# Side-chain swaps in a minibinder against a Rhizobium MafI family immunity protein

The target is a MafI family immunity protein from Rhizobium, and the sequence used here may represent a single domain of it.

Target sequence: MDIENRLTELIRDFGRRLPDECIREYVSLAEHNECAVALENLCTQLYEYDVVPTPGELIVIQELSDGLHQERETWDFLGRADL

The starting design is a helical minibinder of 84 residues: MSEEELRRAEEEIRKAHKFLRRAIMALKETIREIMDSGDYDPEIISALIDTVDALMEFVEELGGGENRAREELDHLREILEEML

Structure prediction before any mutation:
């Protein structure tokens, strides 16, 4: 399965935890050869909506980030430190 | 605005959001280090409050869509004030 298909599946997995508009927009970005932007926007909105990915979802996010040559800072804030 | 200009503007906004989250993470790490050391220097804590206030102004300049960042900055400000 290529990066685009894996990313699209991941985005749709958040369908009940993020607004439908976000899901449609990010799937569209992935389908139009903007996978890096789609993943970055997904992670931004997960932060903004206080959606904590499952450990399995974080592994997929990390693998996609690595495959897209993005830095760890794209997603590592999703594992929040409490104060 | 051309498609290229729109794309560049969107990229700059994404960079700003990334900067904001990195700044918040750095603040949390610094506050945790102070709490772990027990060295509550009022001048340093006050400088951190000034930094939080500057970031809150930056969030307002970005417009909507940063509600979580606002909440985090408010929370950090409360913590820092209690450390004074």
């Amino acid at each position: 399965m290529d990066i685009e298909n894996r990313l699209t599946e991941l985005i749709r997995d958040f369908g009940r935890r993020l607004p439908d508009e976000c899901i449609r927009e990010y799937v569209s970005l992935a389908e139009h050869n903007e996978c890096a932007v789609a993943l970055e926007n997904l992670c931004t909105q997960l932060y903004e909506y206080d959606v904590v990915p499952t450990p399995g979802e974080l592994i997929v996010i990390q693998e996609l980030s690595d495959g897209l040559h993005q830095e760890r800072e794209t997603w590592d804030f999703l594992g929040r430190a409490d104060l | 605005m051309s498609e290229e200009e729109l794309r560049r503007a969107e990229e700059e906004i994404r960079k700003a959001h990334k900067f904001l989250r990195r700044a918040i993470m750095a603040l949390k790490e610094t506050i945790r280090e102070i709490m772990d050391s027990g060295d509550y220097d009022p001048e340093i804590i006050s400088a951190l409050i000034d930094t939080v206030d500057a970031l809150m102004e930056f969030v307002e300049e970005l417009g909507g869509g940063e509600n979580r960042a606002r909440e985090e900055l408010d929370h950090l400000r409360e913590i820092l004030e209690e450390m004074l």

The site on the target comprises helical residues E25, V37, E40, N41, T44, Y47, E48, E73 and F77, together with loop residues D50, R80, A81, D82 and L83. All structures and effects described here are computed predictions, and binding has not been measured.

Each mutant is made from the best design so far and compared with it. The first reference is the starting design, which cannot be placed on the target with confidence. Residues belong to the binder unless assigned to the target.

## M25N, R32L and N67T

Combining M25N and R32L in helix 1 with N67T in helix 3 leaves predicted affinity about the same. Position 25 becomes polar and position 32 loses its charge, but the binding mode remains uncertain, and the starting design is retained.

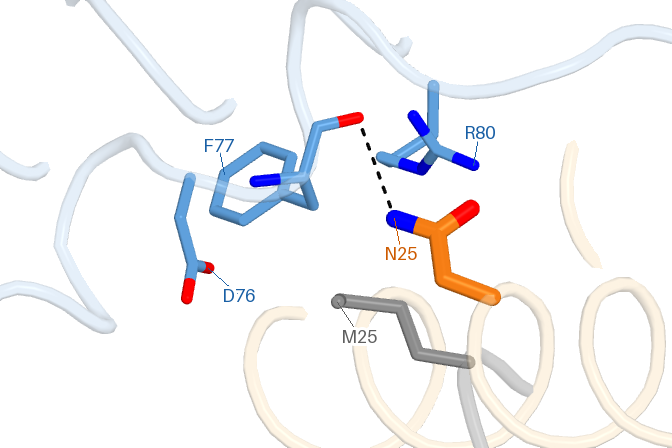
M25N near target D76, F77 and R80, with the old side chain in gray, the new one in orange and target residues in blue. Dashes in these pictures mark polar contacts in a single prediction; a bond that most other predictions lack is treated as absent in the text.

## M25G, I31L and G65A

The swaps M25G, I31L and G65A are together predicted to destabilize the complex. Glycine may weaken helix 1, although there is no reliable interface against which to check this idea.

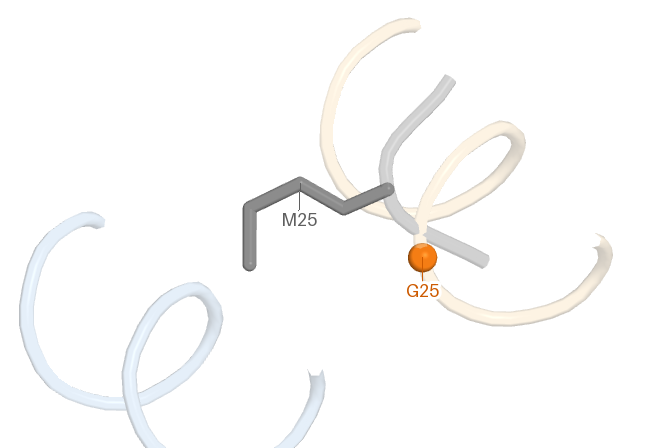
M25G, with the old binder superimposed on the new pose and no target residue near enough to draw.

## R22Y, R32I, E66D and L76Y

Predicted affinity is lower with R22Y, R32I, E66D and L76Y. Removing two arginines from helix 1 could reduce attraction to the acidic target, but placement is still uncertain and the four swaps cannot be separated.

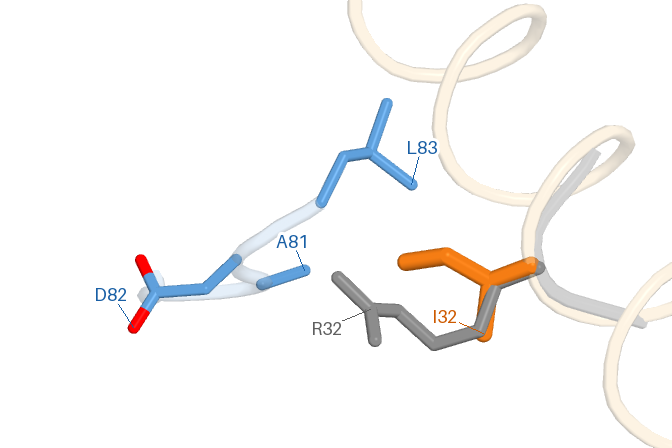
R32I beside target A81, D82 and L83, with the old binder superimposed on the new pose.

## G65R, A69R and E72I

Together, G65R, A69R and E72I are predicted to destabilize the complex. The swaps make the loop and the adjoining helix 3 more positive, yet no defined binding mode emerges. Adding positive charge against this acidic site is apparently insufficient.

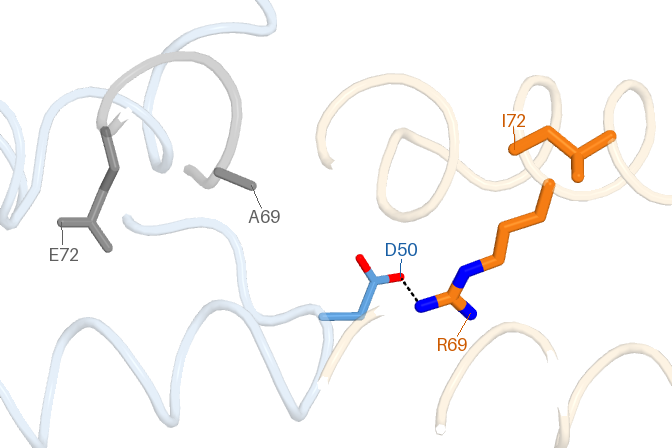
E72I and A69R near target D50, with the old binder overlaid on the new pose.

## K18H

K18H makes little difference to predicted affinity. A flexible cation in helix 1 becomes a shorter, mostly neutral ring, and neither version docks convincingly. The swap is not retained.

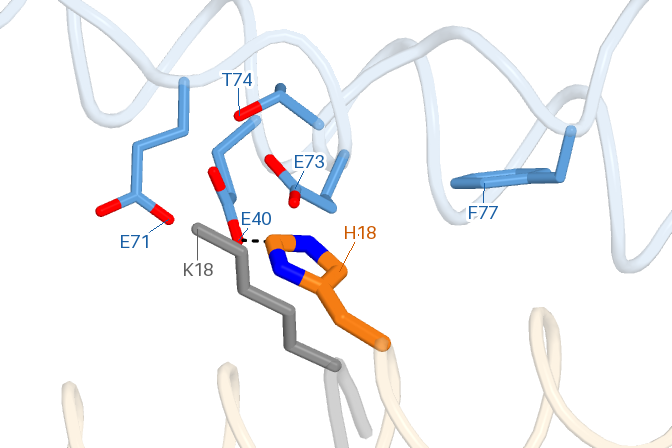
K18H with target E40, E71, E73, T74 and F77.

## G65E

With G65E alone, the predicted stability of the complex is essentially unchanged. The new loop glutamate only grazes target E48, a like-charged residue that offers it little, and the mutant is set aside.

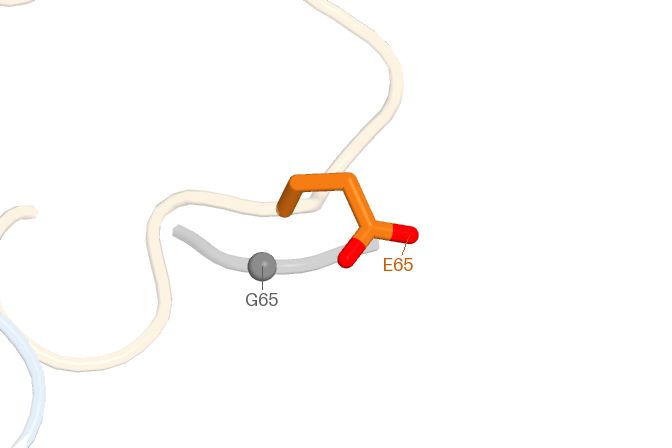
G65E, with no target residue within drawing range.

## M25Q, S46R, E66L and A69L

For M25Q, S46R, E66L and A69L, predicted affinity is lower. The swaps span all three helices and a loop, and without a dependable placement no contact explains the decline. The starting design remains the best design so far.

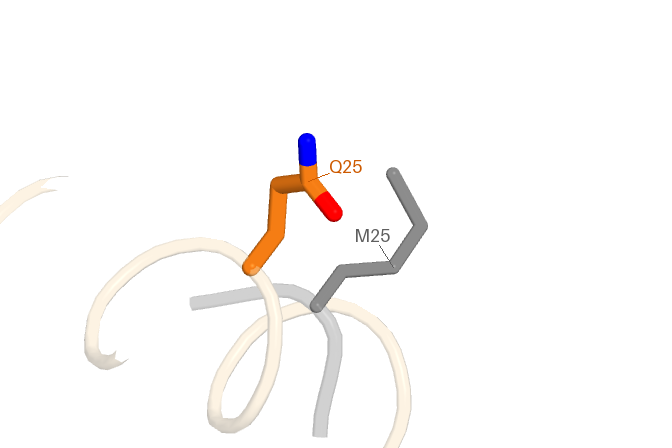
M25Q, with the old binder overlaid on the new pose and no target residue close enough to show.

## R14K

R14K is predicted to stabilize the complex, and this mutant becomes the best design so far. The binder now adopts a defined position, with K18 of helix 1 forming a salt bridge to target E40 and resting against target E73. K14 itself makes only marginal contact with target E40, so its own contacts do not explain the gain from this conservative swap.

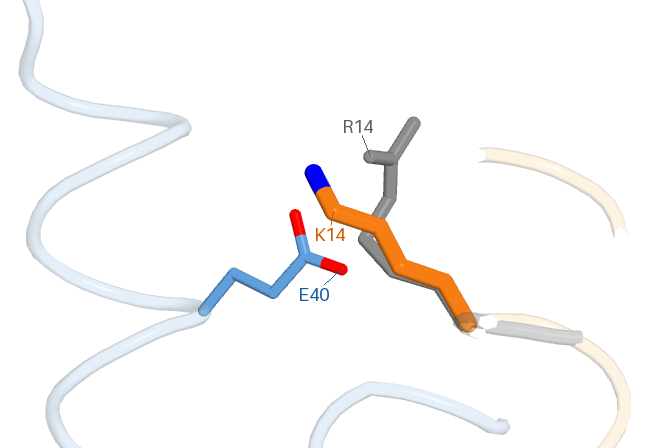
R14K near target E40, with the old binder superimposed on the new pose.

## K14R, K18R, K28M and E66F

With K14R, K18R, K28M and E66F, predicted affinity is higher, and all four are carried forward. The restored R14 lies against target E40, so lysine is not required here, and R18 keeps the salt bridge to that glutamate while also packing against it. Where K28 rested on target L83, the uncharged M28 meets target R80 and D82. In the loop, F66 hardly reaches target E48, but it removes a negative charge from beside that residue.

Elsewhere, H17 gains contact with target T44 and E48, and R32 hydrogen bonds to the backbone of target A81, while R21 leaves target Y47 and R22 loses a salt bridge to target D76. Closer packing and reduced repulsion may both contribute, but no swap is tested alone.

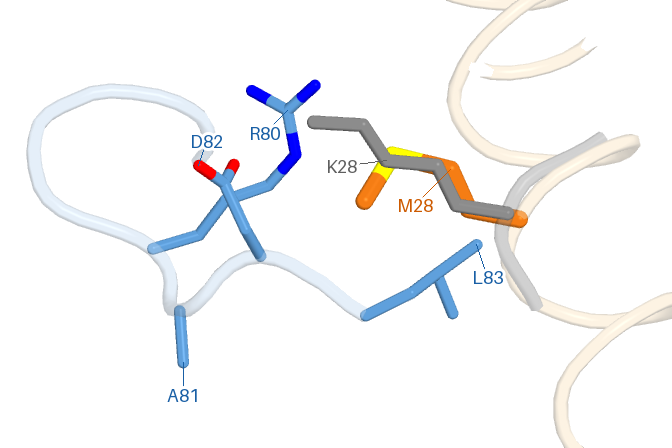
K28M with target R80, A81, D82 and L83, the old binder being overlaid on the new pose.

## R22M and I79W

The pair R22M and I79W is predicted to destabilize the complex severely, and the binding mode becomes uncertain. Methionine cannot replace the salt bridges from R22 in helix 1 to target E71 and E73. In helix 3, tryptophan may be too bulky for the space where I79 meets target L83. Either swap could be responsible.

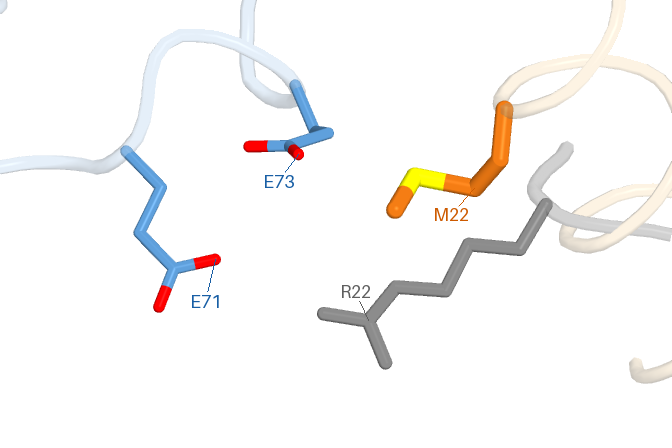
R22M with target E71 and E73.

## M25I, R68Y and E72W

After M25I, R68Y and E72W, predicted affinity is far lower, and the binder no longer docks reliably. In the best design so far, M25 rests on target F77. R68 lies along target Y47 and E48 and pairs with target D50, while E72 hydrogen bonds to target Y47 and pairs with target R80. Aromatic rings at these two helix 3 positions cannot form either salt bridge, which plausibly contributes to the loss.

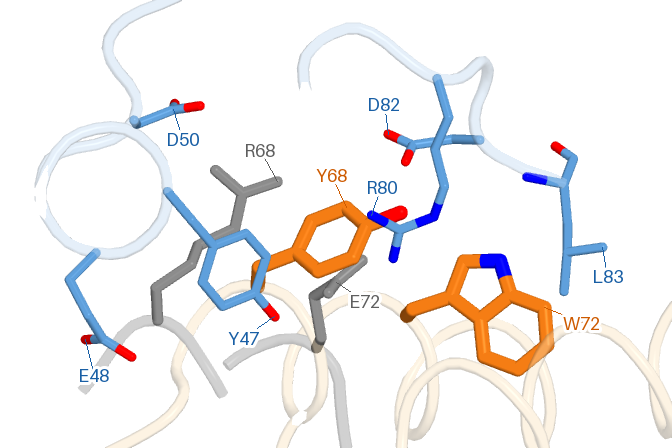
R68Y and E72W, superimposed on the earlier design's pose, with target Y47, E48, D50, R80, D82 and L83.

## M25W and R68K

M25W and R68K are jointly predicted to stabilize the complex, giving a new best design so far. Position 25 exchanges contact with target F77 for contact with target R80, whose long side chain suits the broad face of an indole ring. K68 preserves the packing on target Y47 and E48, the backbone hydrogen bond to target E48 and the salt bridge to target D50, against which it now also packs.

The gain comes despite E71 approaching the like-charged target D50. Unlike tyrosine, lysine keeps position 68 positive, although its contribution cannot be separated from that of W25.

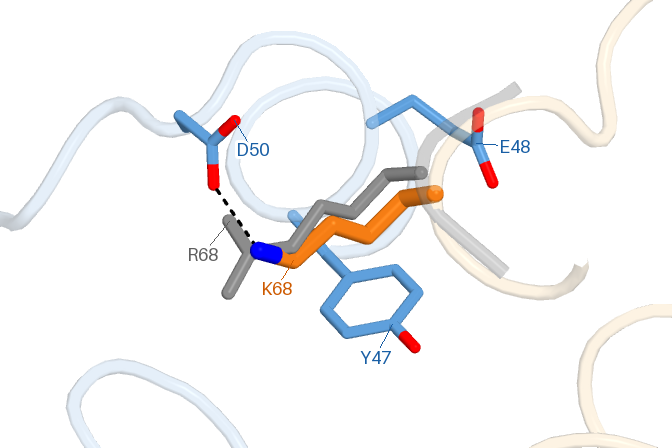
R68K with target Y47, E48 and D50.

## E72V

E72V alone makes predicted affinity much lower and leaves the placement unresolved. In the best design so far, E72 sits near the like-charged target D82, so its contacts do not explain why removing it is costly. Valine is branched and a poor helix former, and it may disturb helix 3 or fit badly in these polar surroundings.

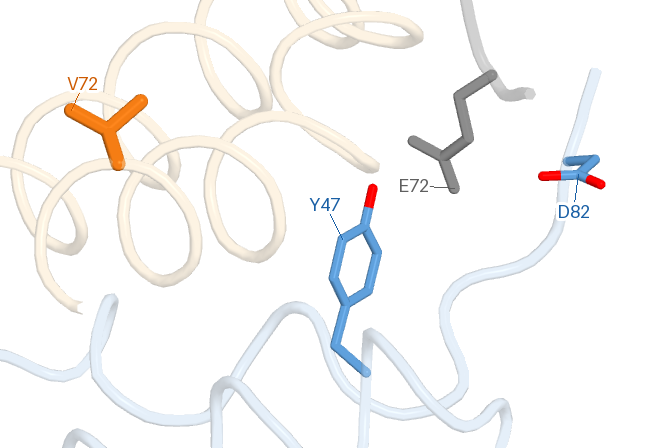
E72V, overlaid on the earlier design's pose, with target Y47 and D82.

## I24Y and F66K

Introducing I24Y and F66K is predicted to destabilize the complex greatly, with no defined binding mode remaining. I24 in helix 1 only brushes target Y47, as F66 does target E48, so lost contacts account for little. The larger tyrosine may crowd the interface, or lysine may alter the loop leading into helix 3.

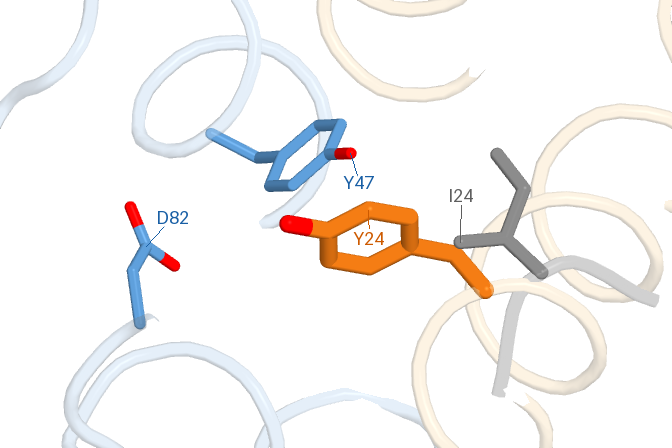
I24Y with target Y47 and D82.

## R22L, I24V, K68E and I79T

The mutant with R22L, I24V, K68E and I79T has far lower predicted affinity and cannot be placed reliably. Leucine cannot keep the salt bridge from R22 to target E73, and K68E reverses the charge facing target E48 and D50. Threonine offers target L83 less nonpolar surface than I79, while I24V trims a side chain at the fringe of target Y47. The charge reversal is a likely contributor, but it is not isolated.

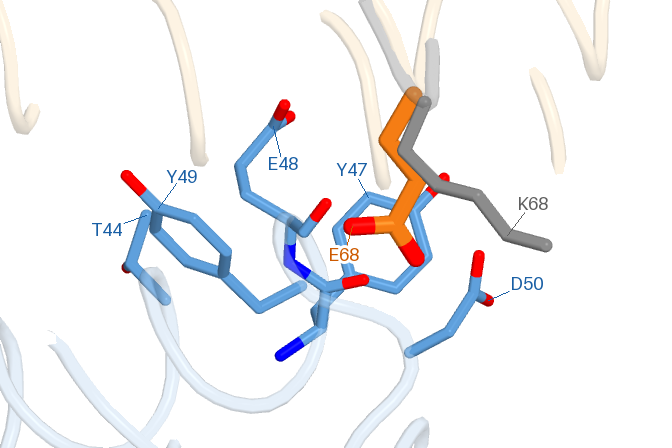
K68E, superimposed on the earlier design's pose, with target T44, Y47, E48, Y49 and D50.

## R14Q, I31K and R32G

In helix 1, R14Q, I31K and R32G are predicted to destabilize the complex strongly, and docking becomes ambiguous. Before the swaps, R14 lies against target V37 and E40, I31 and R32 both touch target L83, and R32 hydrogen bonds to the backbone of target A81. The mutant probably weakens both ends of this stretch, removing a cation near the glutamate and leaving the leucine with a charged neighbor and a gap.

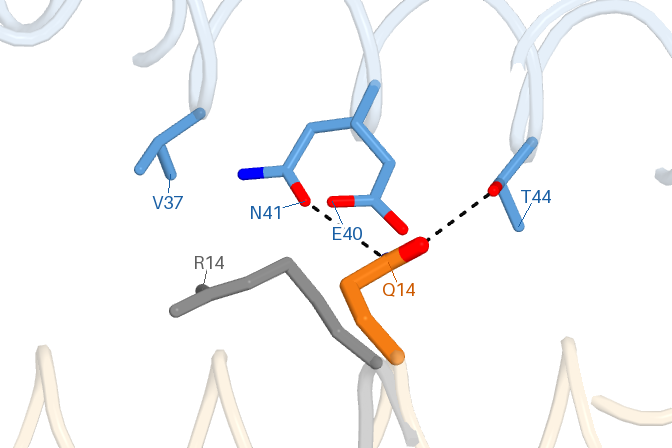
R14Q with target V37, E40, N41 and T44.

## G65E, E72Q and E78R

With G65E, E72Q and E78R, predicted affinity is higher, and the mutant becomes the best design so far. Q72 sheds the negative charge near target D82 and hydrogen bonds to target Y47. Unlike valine, glutamine keeps the length and polarity of glutamate. Position 65 still only skims target E48, and position 78 in helix 3 has no lasting target contact either way. The contacts thus point toward E72Q, although it is not tested alone.

K68 and H75 also gain hydrogen bonds to the backbone of target Y47 and L83, respectively, R22 settles against target E73, and E71 no longer crowds target D50. R21 loses a hydrogen bond to target T44, and K68 stops packing on target D50 while keeping the salt bridge.

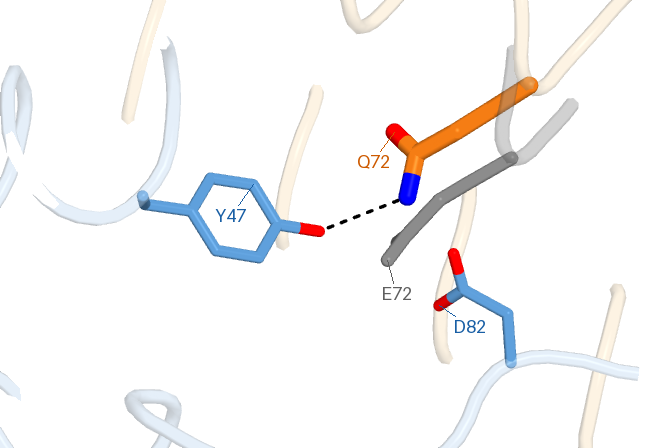
E72Q with target Y47 and D82.

## K15E, R18K, W25Q and V52I

The set K15E, R18K, W25Q and V52I is predicted to destabilize the complex sharply, although the binder keeps a defined position. The salt bridge from R18 to target E40 dwindles to a glancing contact. Lysine formed that bridge in an earlier design, so its failure here probably depends on its surroundings. Q25 hydrogen bonds to target R80 but gives up the packing of tryptophan. Neither position 15 nor position 52 steadily touches the target, though K15E could weaken long-range attraction to the acidic site.

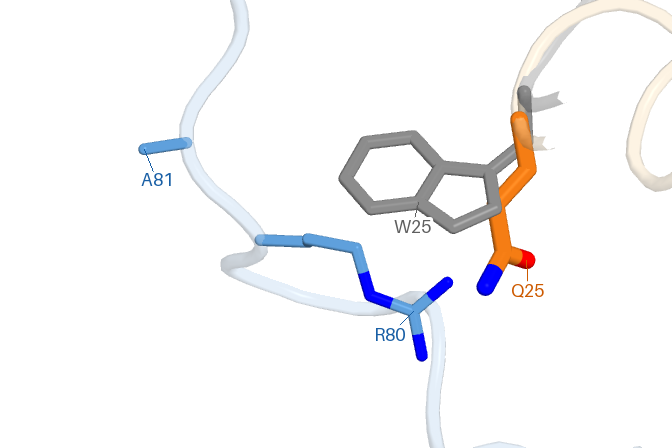
W25Q with target R80 and A81.

## R14L, R21V and K68Y

For R14L, R21V and K68Y, predicted affinity is far lower, and the binding mode is no longer clear. Three long cations disappear at once: R14 from target V37 and E40, R21 from the rings of target Y47 and F77, and K68 from target Y47, E48 and D50. Both mutants containing Y68 fare badly, consistent with a need for positive charge there, though each carries other swaps.

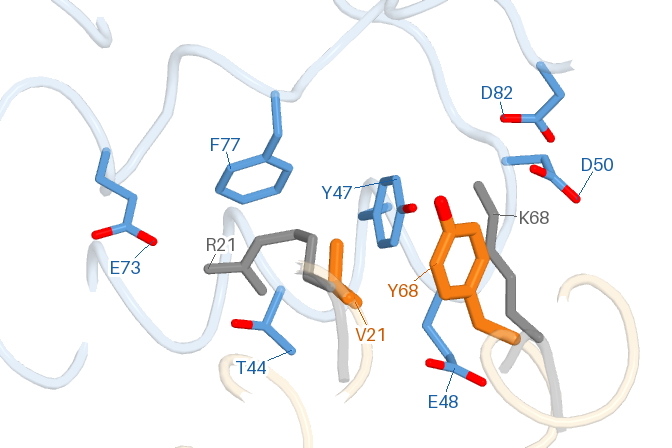
K68Y and R21V, overlaid on the earlier design's pose, with target T44, Y47, E48, D50, E73, F77 and D82.

## Final design: K18R, M25W, K28M, G65E, E66F, R68K, E72Q and E78R

The best design overall is the mutant that adds G65E, E72Q and E78R. It differs from the start at eight positions, position 14 having returned to arginine. Its predicted affinity is far higher than that of the starting design, and its interface is modelled with confidence.

Final sequence: MSEEELRRAEEEIRKAHRFLRRAIWALMETIREIMDSGDYDPEIISALIDTVDALMEFVEELGGEFNKAREQLDHLRRILEEML

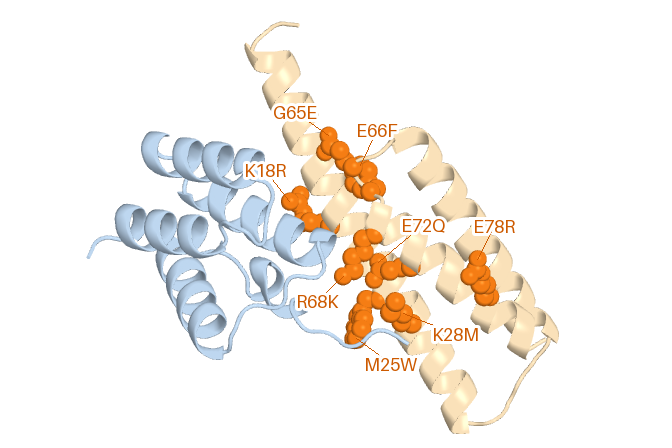
The final complex, with the target in pale blue, the binder in pale orange and side chains that differ from the start as orange spheres.

## What the predictions favor

The predictions favor long cations aligned with the target's acidic residues: R14 and R18 at target E40, R22 at target E73, and K68 at target D50. Between them, H17 rests on target T44 and E48, R21 spans target Y47 and F77, and a neutral, polar Q72 hydrogen bonds to target Y47. The target loop from R80 to L83 suits mainly nonpolar packing by W25, M28, I31 and I79, supported by R32 and a hydrogen bond from H75.

The predictions disfavor a valine at position 72, and mutants that remove the positive charge at positions 14, 21, 22 or 68 or add large rings at positions 24, 72 or 79. Acidic side chains at positions 66 and 72, near target E48 and D82, also appear best avoided. Most of these preferences are inferred from combined swaps and may depend on the surrounding sequence.